Biochemist: The target is a thioesterase domain-containing protein: MTENNTQHAPVRAAAPTTLTAEEIKAQLTESGIPEHLHPYFPRGLGELIPAMGIKFQELTAERTVATMPVAGNTQPIGLLHGGANVVLAETLGSLSAGVHGGEDLVAVGVDINATHVRPAVSGVVTATCTAVKLGRTLCIHSIDIVDERGRTTCTARITNMLIPRPTA

The starting antibody Fv, numbered sequentially along each chain, is: VH: QVQLVQSGAEVKKPGASVKVSCKASGYTFVSRKVNWMRQAPGQGLEWMGWIDTLDGETKYADKFQGRVTFTLDTSISTAYMELSRLRSDDTAVYYCARGFEMVPAFAYWGQGTLVTVSS VL: DVVMTQSPLSLPVTLGQPASISCRSSQSLIRSGGNSNLHWYLQKPGQSPQLLIYKAKYRFSGVPDRFSGSGSGTDFTLKISRVEAEDVGVYYCMQSVQSSATFGQGTKLEIK

Structural biologist: All structures and binding outcomes here are computer predictions, not measurements.

Biochemist: What does heavy-chain F100Y + light-chain G33F do?

Structural biologist: Heavy-chain Phe100 rests on target His36, while light-chain Gly33 only grazes target Pro42. Predicted affinity rises, making this mutant the parent. The tyrosine keeps the histidine contact, and the new phenylalanine reaches target Tyr40, Pro42 and Arg165, although light-chain Arg31 loses its bonds to target Glu103. The added ring probably covers more surface, but neither edit is tested alone.

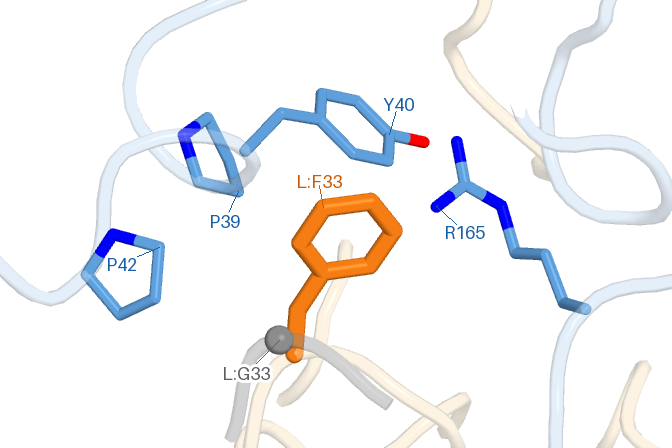
Light-chain G33F near target Tyr40, Pro42 and Arg165, with the old residue gray, the new one orange and the target blue. The close-ups each come from a single predicted structure, whose polar contacts are dashed; the description keeps to bonds found in a majority of the models.

Biochemist: And heavy-chain F29S + Y100L + E101Q + light-chain R31G?

Structural biologist: Heavy-chain Phe29 has no stable contact, Tyr100 meets target His36, and Glu101 lies against target His36, Thr60 and Val99. Light-chain Arg31 pairs with target Asp104. The predicted effect is strongly positive, and all four edits carry forward. The serine touches target Thr60, the leucine keeps His36, and the glycine gives up the salt bridge. The glutamine hydrogen-bonds to target Glu62 and the Ala61 backbone, which may anchor its loop, though the credit cannot be divided.

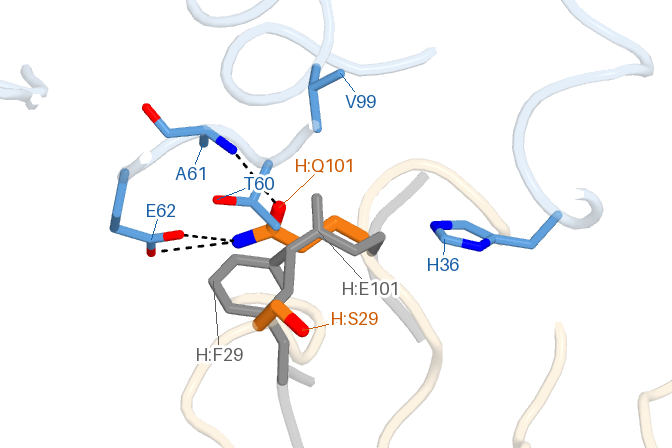
Heavy-chain E101Q + F29S with target Thr60, Ala61, Glu62 and Val99.

Biochemist: What about heavy-chain R32T + D55Q + P104N + light-chain N37H?

Structural biologist: Heavy-chain Arg32 hydrogen-bonds to target His100, and heavy-chain Asp55 pairs with target Arg136. Heavy-chain Pro104 and, faintly, light-chain Asn37 touch target Glu103. Predicted affinity falls sharply. The threonine and new asparagine make no lasting contact, and the glutamine meets Arg136 without a salt bridge. These losses probably outweigh the new histidine's hydrogen bond to Glu103.

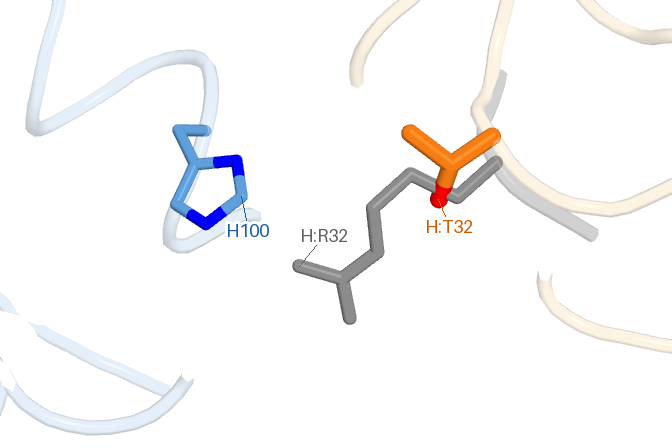
Heavy-chain R32T beside target His100.

Biochemist: How does light-chain F33L + S36N fare?

Structural biologist: Light-chain Phe33 lies against target Tyr40 and Arg165, while light-chain Ser36 has no regular partner. The pair is predicted to be harmful. Leucine keeps both neighbors and asparagine gains none. A smaller side chain may cover the patch less well, but the contacts give no clear explanation.

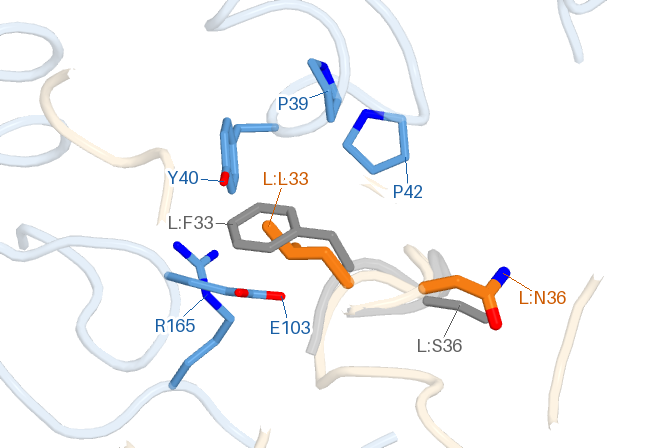
Light-chain F33L + S36N near target Pro39, Tyr40 and Arg165.

Biochemist: What happens with heavy-chain L100Q + Q101Y?

Structural biologist: Heavy-chain Leu100 touches target His36, and heavy-chain Gln101 bonds to target Ala61 and Glu62. Predicted affinity decreases greatly. The new glutamine still meets His36, but the tyrosine rests on target Thr60 and Val99 without either hydrogen bond. Losing those polar anchors is a plausible cause.

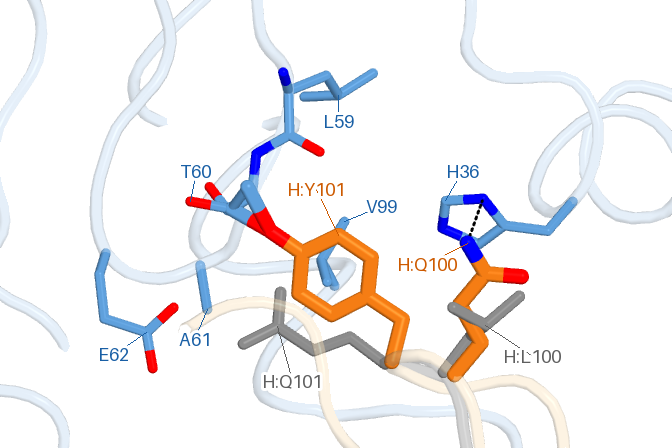
Heavy-chain L100Q + Q101Y with target His36, Thr60, Ala61, Glu62 and Val99.

Biochemist: And heavy-chain Q101E + light-chain K55L?

Structural biologist: Heavy-chain Gln101 has those same bonds, while light-chain Lys55 lies on target Pro39 and Tyr40 and pairs with target Glu103. This is predicted to be helpful, and the mutant becomes the parent. Glutamate keeps the bond to the target Ala61 backbone but not to Glu62. Leucine retains the packing without the salt bridge, so a nonpolar side chain may suit those two rings better.

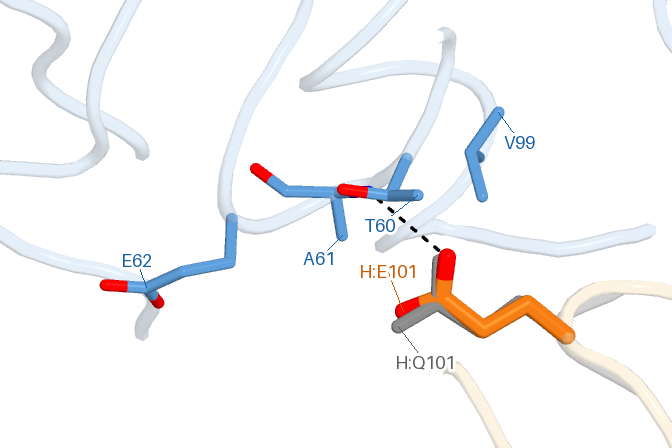
Heavy-chain Q101E beside target Thr60, Ala61, Glu62 and Val99.

Biochemist: What of heavy-chain Y27Q + E101N?

Structural biologist: Heavy-chain Tyr27 brushes target Glu58, and heavy-chain Glu101 contacts target Thr60, Ala61 and Val99. The predicted effect is strongly negative. The glutamine has no stable contact, and the asparagine keeps only Val99. It is probably too short to reach the Ala61 backbone, though removing the tyrosine could also unsettle its own loop.

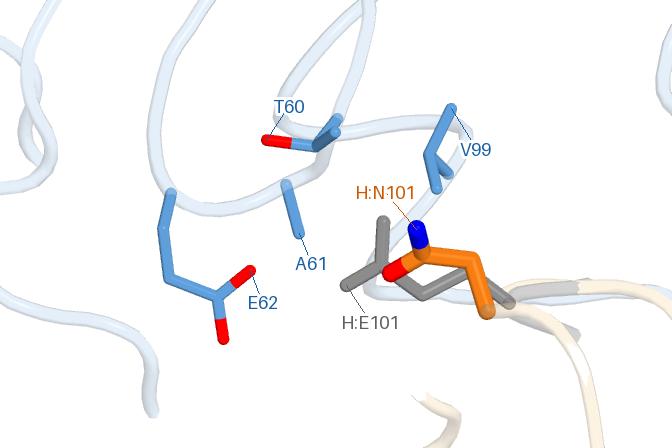
Heavy-chain E101N near target Thr60, Ala61 and Val99.

Biochemist: How about heavy-chain E101Q + light-chain F33L?

Structural biologist: Heavy-chain Glu101 starts as before, and light-chain Phe33 touches target Tyr40, Glu103 and Arg165. Predicted affinity is essentially unchanged, so the parent stays. Glutamine bonds to target Ala61 and Glu62, while leucine keeps the ring's neighbors and adds a backbone hydrogen bond to Glu103. Both seem to preserve the main contacts, although opposing effects could be cancelling.

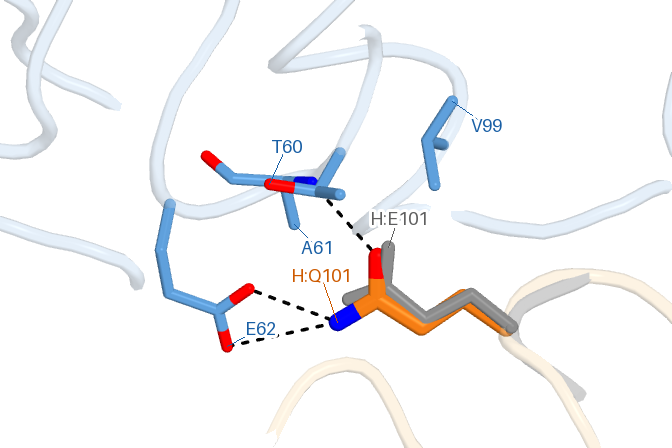
Heavy-chain E101Q with target Ala61, Glu62 and Val99.

Biochemist: What does heavy-chain M102S + light-chain F33Q do?

Structural biologist: Heavy-chain Met102 nestles among target Leu37, Tyr40, Val99 and Gly102, and light-chain Phe33 again meets target Tyr40, Glu103 and Arg165. This mutant is predicted to be very harmful. Serine keeps a backbone bond to Tyr40 and gains a bond to the Val99 backbone, but loses the packing. Glutamine loses Glu103. An emptied hydrophobic pocket is the likeliest cost.

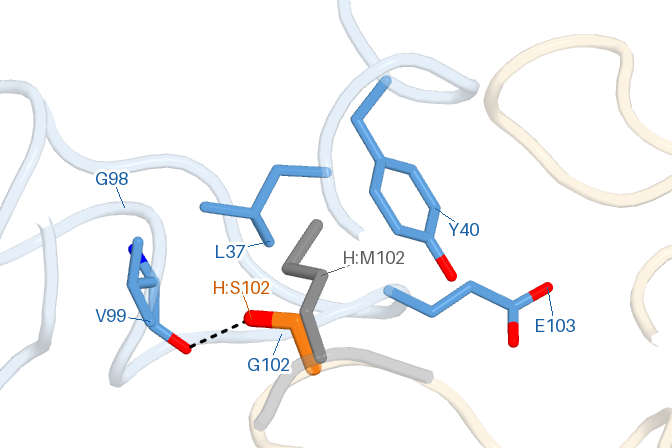
Heavy-chain M102S among target Leu37, Tyr40, Val99 and Gly102.

Biochemist: And light-chain Y54H + L55F?

Structural biologist: Light-chain Tyr54, a framework residue, leans on target His36, and light-chain Leu55 covers target Pro39 and Tyr40. Predicted affinity falls steeply. The new histidine hardly reaches its partner, while phenylalanine keeps both of its own. Elsewhere, heavy-chain Arg32 loses a hydrogen bond to target His100. Weaker packing or a shift forced by the bulkier phenylalanine could be responsible.

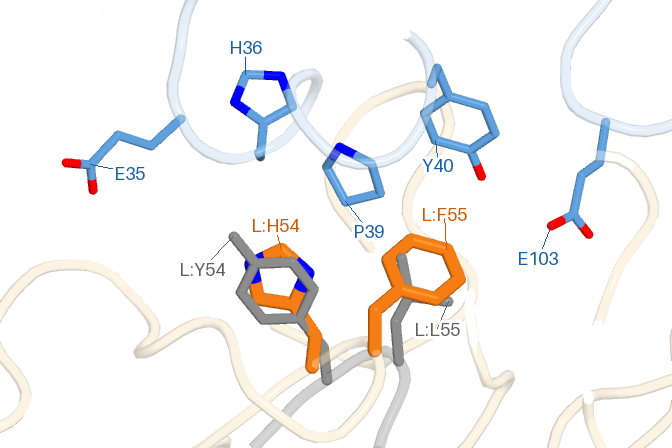
Light-chain Y54H + L55F near target His36, Pro39 and Tyr40.

Biochemist: What comes of heavy-chain E101L + light-chain G31H?

Structural biologist: Heavy-chain Glu101 holds the target Ala61 backbone, and light-chain Gly31 skims target Glu103. Here the predicted effect is negative. Leucine settles against target His36, Leu37 and Val99, and the new histidine touches Glu103 and bonds to target Asp104. These gains apparently do not replace the Ala61 hydrogen bond, which a leucine side chain cannot make.

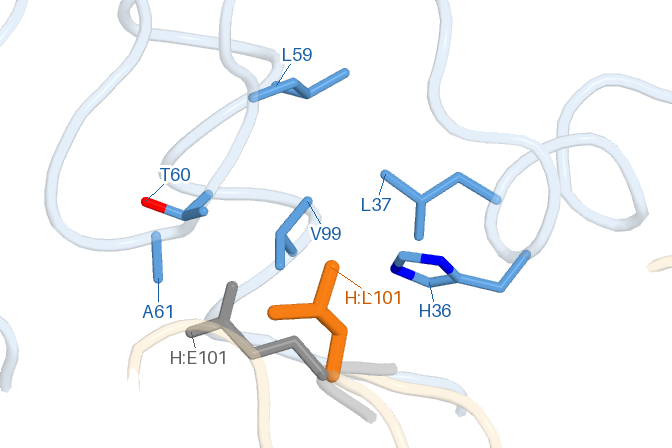
Heavy-chain E101L with target His36, Leu37, Ala61 and Val99.

Biochemist: How does heavy-chain E57Y + E101Y compare?

Structural biologist: Heavy-chain Glu57 forms a salt bridge with target Arg136, and heavy-chain Glu101 bonds to target Ala61. Predicted affinity decreases sharply. The first tyrosine touches Arg136 without pairing charges. The second spreads over target Thr60, Ala61, Glu62 and Val99, bonding to Glu62 instead of the backbone. Either lost interaction could matter.

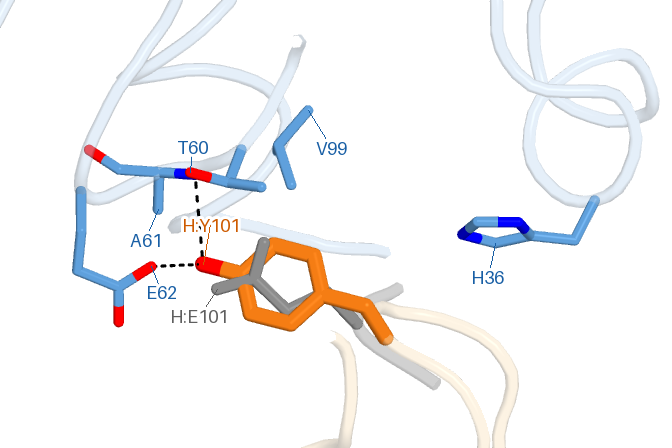
Heavy-chain E101Y beside target Thr60, Ala61, Glu62 and Val99.

Biochemist: What about heavy-chain E101Q + M102G?

Structural biologist: Heavy-chain Glu101 has its bond to target Ala61, and heavy-chain Met102 fills the pocket by target Leu37, Tyr40 and Val99. The combination is predicted to be severely harmful. Glutamine preserves the Ala61 bond, but glycine keeps only a backbone bond to Tyr40. Since glutamine is tolerated in other mutants, the missing methionine side chain is the probable cause.

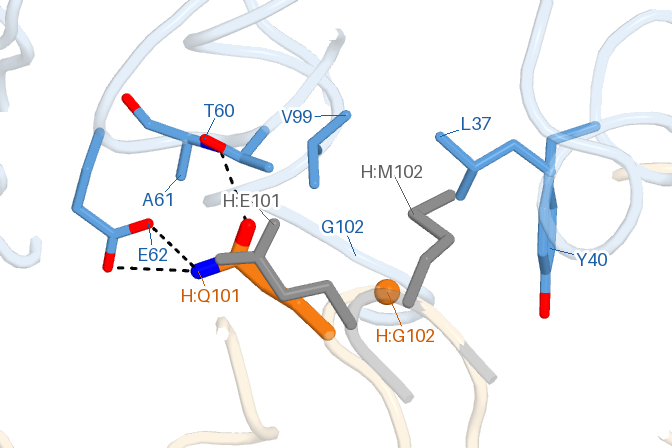
Heavy-chain E101Q + M102G with target Leu37, Tyr40, Ala61 and Val99.

Biochemist: And heavy-chain R32Q + light-chain S32D?

Structural biologist: Heavy-chain Arg32 bonds to the side chain and backbone of target His100, close to the like-charged target Arg136. Light-chain Ser32 touches target Arg165 and bonds through its backbone to target Glu103. Predicted affinity falls. Glutamine scarcely reaches His100, and aspartate keeps Arg165 but loses the Glu103 bond. The lost hydrogen bonds seem to outweigh any relief of repulsion.

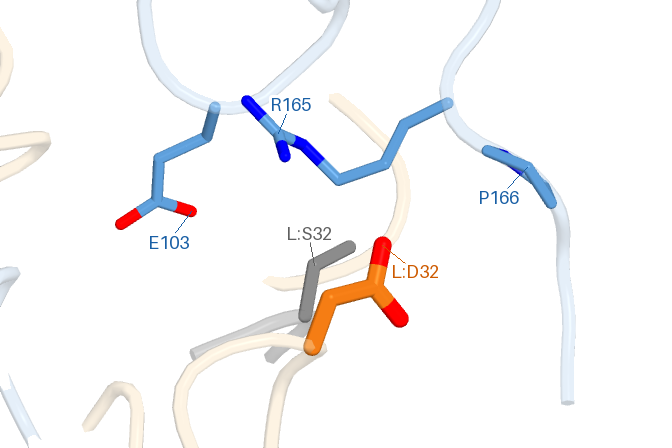
Light-chain S32D near target Glu103, Arg165 and Pro166.

Biochemist: Which design ranks highest overall?

Structural biologist: The parent carrying heavy-chain F29S + F100L + light-chain R31G + G33F + K55L, whose predicted affinity is far above that of the start: VH: QVQLVQSGAEVKKPGASVKVSCKASGYTSVSRKVNWMRQAPGQGLEWMGWIDTLDGETKYADKFQGRVTFTLDTSISTAYMELSRLRSDDTAVYYCARGLEMVPAFAYWGQGTLVTVSS VL: DVVMTQSPLSLPVTLGQPASISCRSSQSLIGSFGNSNLHWYLQKPGQSPQLLIYLAKYRFSGVPDRFSGSGSGTDFTLKISRVEAEDVGVYYCMQSVQSSATFGQGTKLEIK

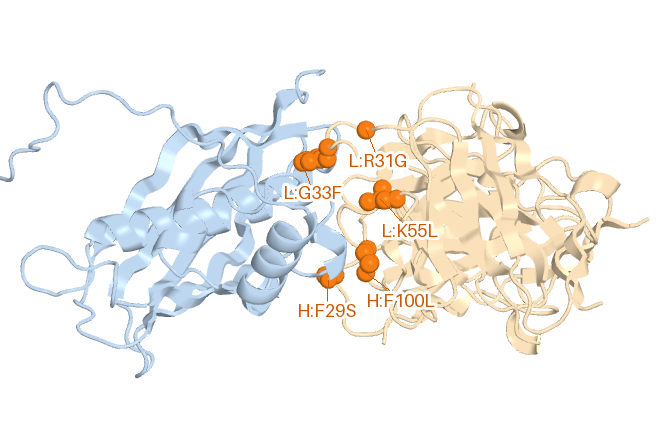
The final complex, with the target pale blue, the binder pale orange and side chains that differ from the start as orange spheres.

Biochemist: So what does this target want from a binder?

Structural biologist: The edits come in groups, so individual preferences are inferred. The predictions favor heavy-chain Met102 in the target's hydrophobic pocket, with glutamate or glutamine at heavy-chain 101 reaching the target Ala61 backbone. They also favor heavy-chain Arg32 against target His100, and acidic heavy-chain Asp55 and Glu57 around target Arg136.

Across target His36, Pro39 and Tyr40, they favor nonpolar or aromatic cover from heavy-chain Leu100 and light-chain Phe33, Tyr54 and Leu55. They disfavor shrinking heavy-chain 102, placing asparagine, leucine or tyrosine at heavy-chain 101, and giving up the polar contacts to target His100 and Arg136.